# Reading a nanobody's interface with a MobH relaxase

The surface in question lies on a MobH family relaxase from Enterobacteriaceae, and it is mostly loop. Two stretches far apart in sequence form it, offering aromatic rings, polar side chains and backbone, with an arginine on an adjoining strand.

The target, possibly a single domain of the protein: MRIWLTRKKQNTTPSTGEPDVTEGWLHPESAQTLLAETTRQQLIQFIRQSTALPASLFERFWLIPIHRFAELAQLFPASENHHHSHAGGLLDHSLEAACYAARLRQSYLFPPDAAPEDQAAQSERWTTVIIYAALLHDLGKLITDIEVENFSGKRWFPWHGPLTQPYRFRYLPQRDYLRHPAAAVLLLTQLIPPESLDWLAADTAALSTLLHCLNGQYQYAGLAGELVQKADRASVAFNLGGDPVKAIHRPQTSLPQQIITSLRA

The starting binder, a 118-residue nanobody: EVQLVESGGGLVQPGGSLRLSCTASGMDLTLYATGWYRQAPGNQRELAATINKNGEIYYADSVKGRFTISRDKNTVYLQMNSLKPEDTAVYYCHLYDNSNKYFPVDYWGQGTQVTVSS

Structure prediction before any mutation:
Amino acid sequence: MRIWLTRKKQNTTPSTGEPDVTEGWLHPESAQTLLAETTRQQLIQFIRQSTALPASLFERFWLIPIHRFAELAQLFPASENHHHSHAGGLLDHSLEAACYAARLRQSYLFPPDAAPEDQAAQSERWTTVIIYAALLHDLGKLITDIEVENFSGKRWFPWHGPLTQPYRFRYLPQRDYLRHPAAAVLLLTQLIPPESLDWLAADTAALSTLLHCLNGQYQYAGLAGELVQKADRASVAFNLGGDPVKAIHRPQTSLPQQIITSLRA
Amino acid sequence: EVQLVESGGGLVQPGGSLRLSCTASGMDLTLYATGWYRQAPGNQRELAATINKNGEIYYADSVKGRFTISRDKNTVYLQMNSLKPEDTAVYYCHLYDNSNKYFPVDYWGQGTQVTVSS
Repeated sequence: MRIWLTRKKQNTTPSTGEPDVTEGWLHPESAQTLLAETTRQQLIQFIRQSTALPASLFERFWLIPIHRFAELAQLFPASENHHHSHAGGLLDHSLEAACYAARLRQSYLFPPDAAPEDQAAQSERWTTVIIYAALLHDLGKLITDIEVENFSGKRWFPWHGPLTQPYRFRYLPQRDYLRHPAAAVLLLTQLIPPESLDWLAADTAALSTLLHCLNGQYQYAGLAGELVQKADRASVAFNLGGDPVKAIHRPQTSLPQQIITSLRA
Repeated sequence: EVQLVESGGGLVQPGGSLRLSCTASGMDLTLYATGWYRQAPGNQRELAATINKNGEIYYADSVKGRFTISRDKNTVYLQMNSLKPEDTAVYYCHLYDNSNKYFPVDYWGQGTQVTVSS
């Protein structure tokens, strides 16, 4: 039987009164608490600056999905022993990937084969596709890579909604992973408001491109898929002590140094 | 066939107390995760208090310090003190165990109404 991963035993002091009778269990946090961390707020602010959406649409189309993602991602690592293996690594990696994708997006016009008037009219829709794909690209790991058990002993799946009890988790062996092309897509409608999905679906290719990215079918996602993959590699490289600029760039182009500096205080 | 019978609900004024009981015939409740969930009209069912198979106890933040869960072999109890109008709900007893894959236990009672109003 594989060992459950729980809160590490360290010199903990109860902070606010009552003894925690659930020692050895992880406790769900609200999106507000998870996202209040200074670095995560800086990443969200960068994402906000990457769009011309009105404040009300930014809130509904981007901020609500970020909050819902945080509630599901909690403090899970992005991997057992590789990049972003720290508590909160999945949430941190996903926000970083969205930031790098937003930066890379600015260097191109979408869709690349459309007339300039259509590119201008569709600009925010395609930015949204790229941001969603980057933010959600690792969401399927909650289904395929880990097993989560709540305090009652019942297995939790992210389609149950956010965790509401103390919980613990363990990594599944690589051979036992059930690889699902649609794992992240199963959760899409839980995170993305219907009006945003309607808006993406109004364009012939936008929703399809998002689904291809989330399904890992980047060969069918065109330039948007390339940018999401580059953003993912940049975040991984940054976490592992590499050079995110080299992970992003084609040899003949370079990212503005300011965006790298703003992501690395 | 397992039947869970809740009792002890009723109408009470704010600040009052009630004690809920849930009896399961023919079962040793100490072998199960046992708990109390509640559902107000228009809301999802939510956990109030539970004892897991290891005897560890959890309380939702909304009831911590006011509610006390306990059990013996036949009955799980919920002592509810300092009741507030927001505690008004149908309270359900729940038993869970999946150690026997052919005969898992995931049973709910019929519920007992608790109403807190002045």

All structures and outcomes here are computed predictions, with no experiment to check them. Numbering runs sequentially along each chain, without an antibody scheme. Every replacement is in the binder and is made on the template, the best design so far.

## The binder's CDR2 and CDR3 loops

Q: Trial 1 makes Tyr58→Leu + Tyr96→Asp, in CDR2 and CDR3. The starting design has no reliable pose, so neither tyrosine has known partners. What happens to predicted affinity?

A: It falls. The variant has no reliable pose either, so contacts cannot say why.

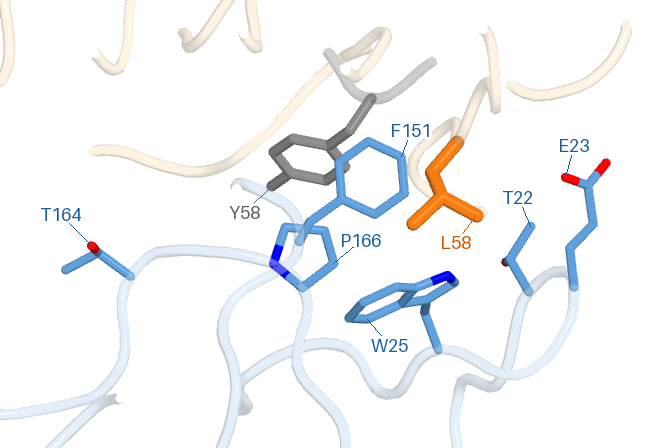
Tyr58→Leu near target Thr22, Phe151 and Pro166, with the old side chain gray, the new one orange and target residues blue. Each close-up shows one of several predicted models, with close polar atoms joined by dashes; a bond that most other predictions lack is treated as absent in the text.

Q: Trial 2 makes Ile57→Val + Asn98→His, in the same two loops of the unplaced starting design. Is this a predicted upgrade or downgrade?

A: A downgrade. The binder's placement remains uncertain, and the two effects cannot be separated.

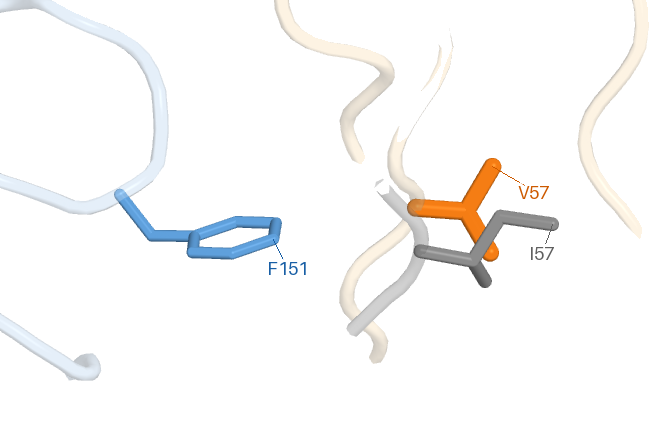
Ile57→Val, with target Phe151.

Q: Trial 3 makes Asn54→Tyr + Glu56→Gln, both in CDR2 and again without known contacts. Is it worth pursuing?

A: Yes, it is predicted to bind better and becomes the template. A defined pose appears. Binder Tyr54 rests against target Trp25 and hydrogen-bonds to target Arg168. Binder Gln56 lies against target Phe151 and hydrogen-bonds to the target's Trp25 and Glu23 backbone.

Tyrosine adds reach and a ring, while glutamine can donate hydrogen bonds and removes a negative charge near target Glu23. Either or both could account for the gain.

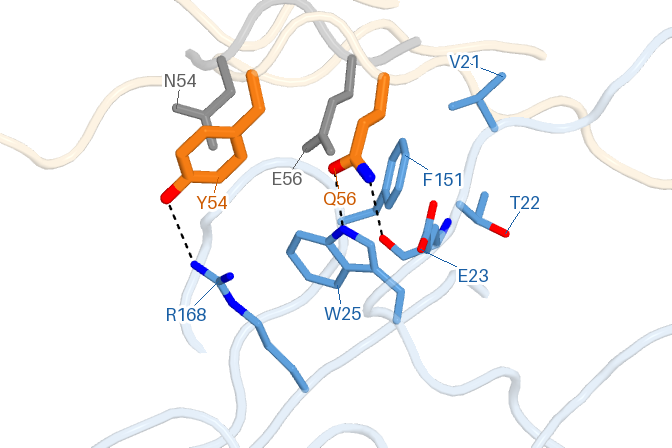
Asn54→Tyr + Glu56→Gln, with target Glu23, Trp25, Phe151 and Arg168.

## The target's loop from Phe151 to Lys154

Q: Trial 4 makes Asn52→Tyr in CDR2, where the asparagine sits against target Phe151. True or false: the variant is predicted to outperform the template.

A: False, it falls far behind and loses the defined pose. There may be too little room for a ring.

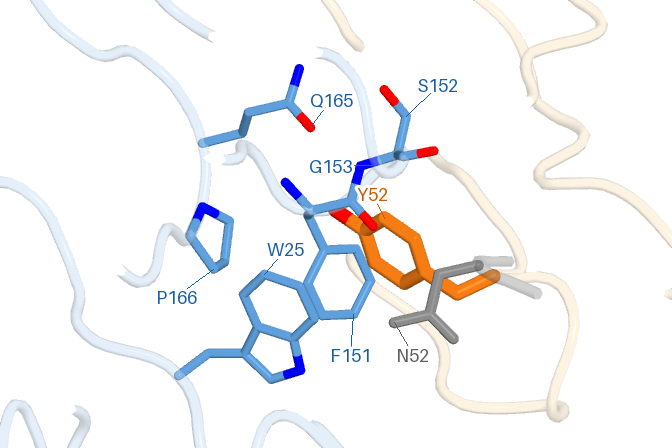
Asn52→Tyr laid onto the earlier pose, with target Trp25, Phe151 and Ser152.

Q: Trial 5 makes Asn52→Ile at that same contact with target Phe151. Does predicted binding stay unchanged?

A: No, it drops sharply, and the pose again becomes uncertain. Isoleucine is much smaller than tyrosine, so size alone is an unlikely explanation. Both replacements remove asparagine's compact amide, which may help shape CDR2.

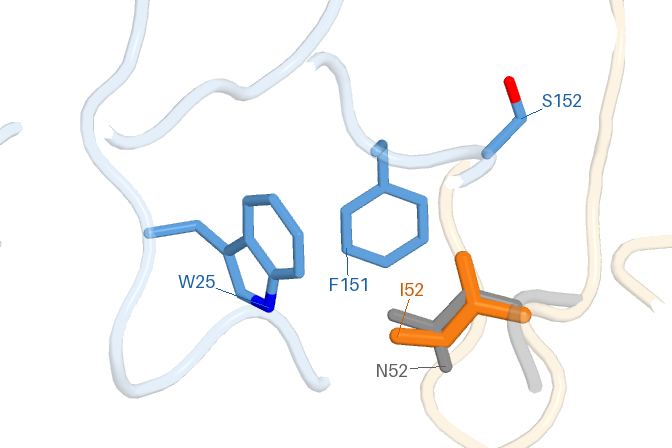
Asn52→Ile laid onto the earlier pose, with target Trp25, Phe151 and Ser152.

Q: Trial 6 makes Tyr96→Gln in CDR3, where the ring lies along target Gly153 and Lys154. What does that do to predicted affinity?

A: It lowers it, leaving no dependable pose. Glycine exposes backbone and lysine has a long hydrocarbon stem, a surface that probably suits a broad ring better than a flexible amide.

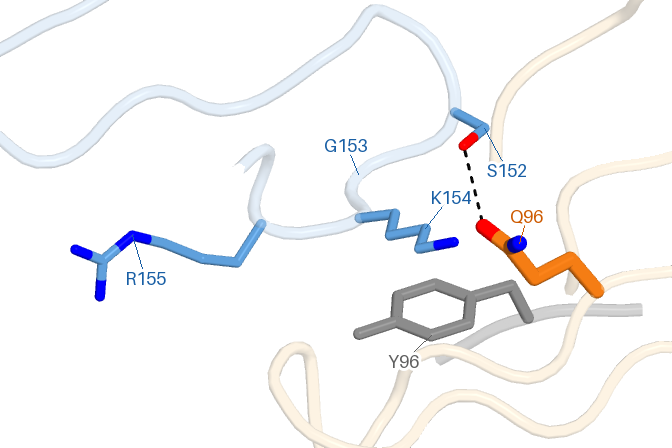
Tyr96→Gln, with target Ser152, Gly153, Lys154 and Arg155.

## The rim of the interface and beyond

Q: Trial 7 makes Tyr102→Asp, at a CDR3 position with no lasting target contact. Upgrade or downgrade for predicted binding?

A: An upgrade, and the new template. Binder Asp102 makes no lasting contact either, and binder Tyr54 stops resting on target Trp25. The contacts do not explain the gain, though a change in loop shape or charge might.

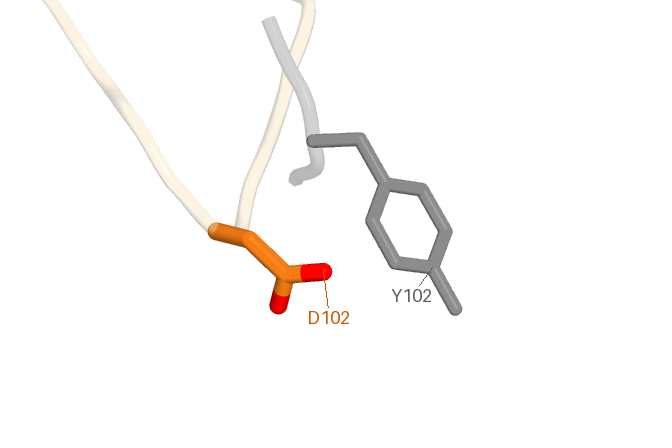
Tyr102→Asp, with no target residue close enough to draw.

Q: Trial 8 makes Tyr54→Ile, replacing the CDR2 residue that hydrogen-bonds to target Arg168. Is this one worth pursuing?

A: No, it is predicted to bind worse. Isoleucine keeps no regular contact with the target, and a new contact between binder Tyr58 and target Gln165 does not compensate. Tyrosine's length and hydroxyl are probably what let it engage the arginine.

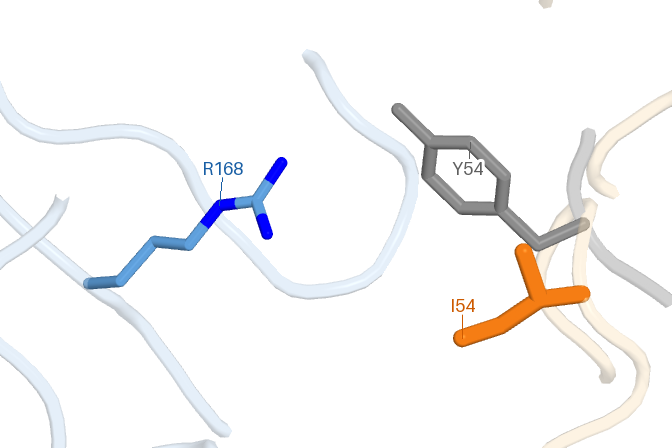
Tyr54→Ile, with target Arg168.

Q: Trial 9 makes Thr50→Ser in CDR2, where the threonine presses on target Phe151. True or false: the model favors the variant over the template.

A: False, they roughly tie, and the template stays. One methyl group shorter, serine only grazes target Phe151. Binder Tyr96 gains contact with target Ser152, while binder Tyr37 loses a hydrogen bond to target Gln165. These shifts may cancel out.

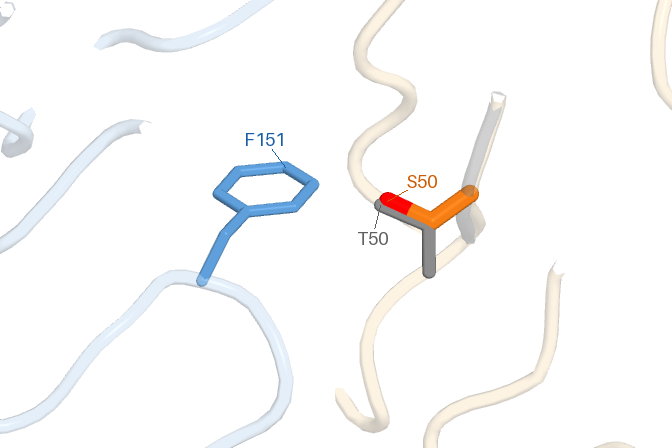
Thr50→Ser, with target Phe151 and the old binder laid onto the new pose.

Q: Trial 10 makes Tyr32→His, at a CDR1 position that does not consistently reach the target. Is predicted binding unchanged?

A: Yes, essentially, so the template stays. Histidine also finds no regular partner, which probably explains the indifference.

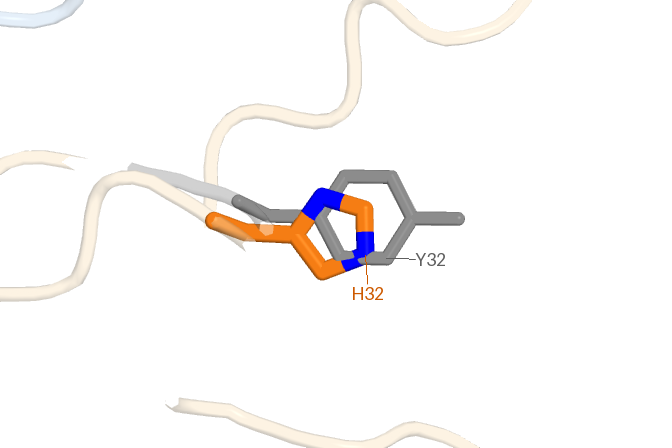
Tyr32→His, with no target residue in drawing range.

Q: Trial 11 makes Tyr32→His + Thr50→Ser + Lys101→Pro + Phe103→Asn, across all three CDRs. Only Thr50 has a steady partner, target Phe151. What happens to predicted affinity?

A: It rises, and all four replacements enter the template. Binder Ser50 just brushes target Phe151, binder Tyr96 again picks up target Ser152, and the other three new residues make no lasting contact.

The first two replacements are about neutral alone, which points to the CDR3 pair or to the combination. Proline may stiffen the loop and asparagine removes a possibly exposed hydrophobic ring, but neither is tested by itself.

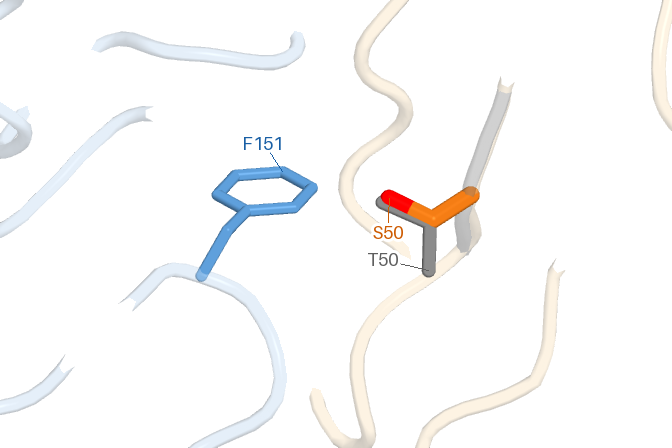
Thr50→Ser, with target Phe151 and the old binder laid onto the new pose.

## The binder's aromatic contacts and their neighbors

Q: Trial 12 makes Tyr96→His, where the tyrosine now spans target Ser152, Gly153 and Lys154. Is that a predicted upgrade or downgrade?

A: A large downgrade, with no trustworthy pose. Being aromatic is apparently not enough. Like glutamine, histidine may offer too little nonpolar surface or reach to cover this loop.

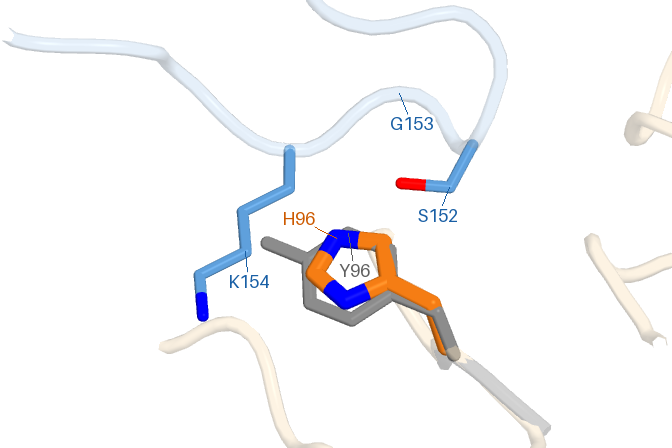
Tyr96→His, with target Ser152, Gly153 and Lys154.

Q: Trial 13 makes Ala33→Leu + Ser50→Gly + Tyr54→His + Tyr96→Phe. In order, the old residues meet the target at Ser152, Phe151 (lightly), Arg168 and Ser152 through Lys154. Is it worth pursuing?

A: No, predicted binding is far worse, and the binder sits differently. Its Leu33 grazes target Val21, Trp25 and Phe151, and its Phe96 grazes target Thr6, Trp25 and Arg168. Binder His54 rests on target Pro19, while Gly50 has no steady partner. Leucine may crowd alanine's spot, or the lost hydroxyls may matter, but no single replacement can be blamed.

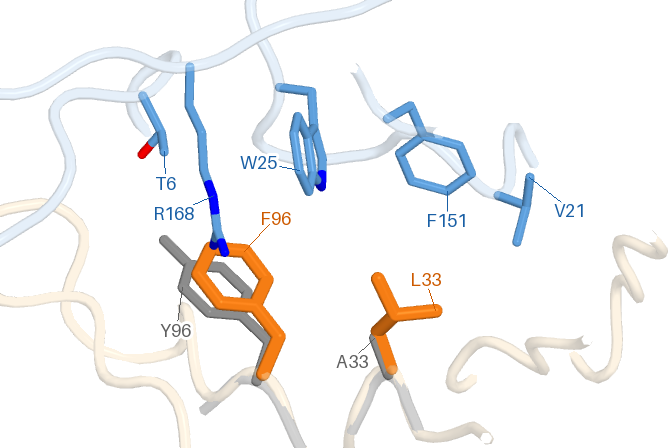
Tyr96→Phe and Ala33→Leu, with target Val21, Trp25, Phe151 and Arg168, and the old binder laid onto the new pose.

Q: Trial 14 makes Asn52→Ile + Tyr54→Asp + Tyr58→Val + Tyr96→Arg. On the target, binder Asn52 touches Phe151, Tyr54 bonds to Arg168, Tyr58 covers Thr22, Phe151 and Pro166, and Tyr96 spans Ser152 through Lys154. True or false: the variant is expected to beat the template.

A: False, it does far worse and has no reliable pose. Asn52→Ile is already costly alone on an earlier template. Removing three rings and putting arginine near target Lys154 may add to the damage.

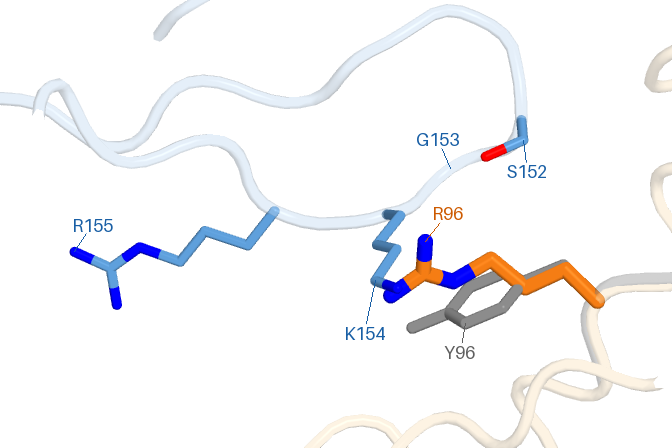
Tyr96→Arg laid onto the earlier pose, with target Ser152, Gly153, Lys154 and Arg155.

Q: Trial 15 makes Tyr54→Phe + Tyr58→Phe + Asn98→Leu + Asp106→Asn. The tyrosines hold the contacts just described, while in CDR3 Asn98 skims target Gly153 and Asp106 forms a salt bridge with target Lys154. Does predicted binding stay put?

A: No, it falls steeply, and the pose becomes uncertain. Despite similar shapes, the new residues lack the hydroxyl that bonds to target Arg168 and the charge that pairs with target Lys154. These are plausible causes, though neither is isolated.

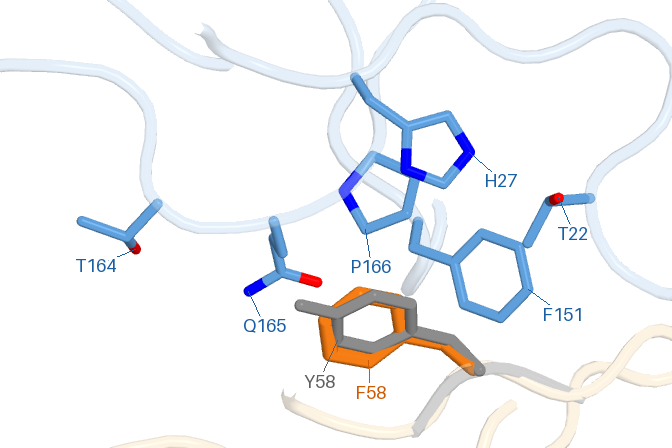
Tyr58→Phe laid onto the earlier pose, with target Thr22, Phe151 and Pro166.

## The whole interface

The best design comes from trial 11 and carries Tyr32→His + Thr50→Ser + Asn54→Tyr + Glu56→Gln + Lys101→Pro + Tyr102→Asp + Phe103→Asn. It is predicted to bind far better than the start, with moderate confidence in the interface.

Its sequence: EVQLVESGGGLVQPGGSLRLSCTASGMDLTLHATGWYRQAPGNQRELAASINKYGQIYYADSVKGRFTISRDKNTVYLQMNSLKPEDTAVYYCHLYDNSNPDNPVDYWGQGTQVTVSS

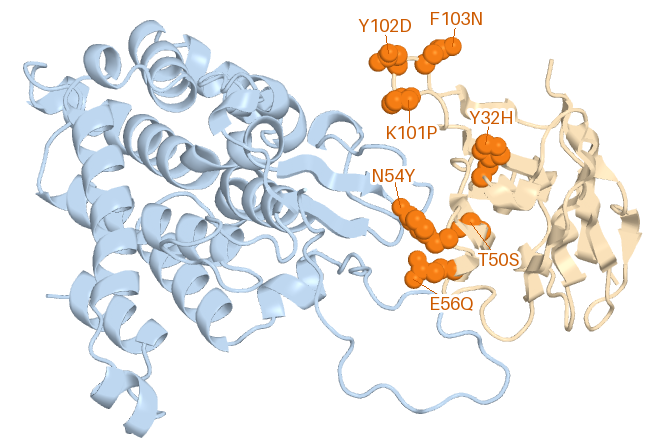
The final complex, target pale blue and binder pale orange, with side chains that differ from the start as orange spheres.

The predictions favor a binder whose CDR2 gathers around target Phe151. That means compact, polar Asn52, a Gln56 that also touches target Val21 and hydrogen-bonds to the target's Trp25 and Glu23 backbone, and a Tyr58 ring that extends over target Thr22 and Pro166. Binder Tyr54 supplies the long, hydroxyl-tipped side chain that reaches target Arg168.

In CDR3, they favor Tyr96 along target Ser152 through Lys154, with acidic Asp106 pairing with that lysine. Binder Ala33 on target Ser152 and framework Leu47 on target Gln165 complete the interface. The case for Ala33, Gln56, Tyr58 and Asp106 rests on contacts and combined replacements, and Leu47 is never varied.

Binder positions 32 and 50 tolerate conservative swaps, and 101 to 103 offer room for predicted gains without steady contact. The changes to avoid are large or hydrophobic side chains at 52, isoleucine at 54, smaller polar residues at 96, and stripping several polar contacts at once.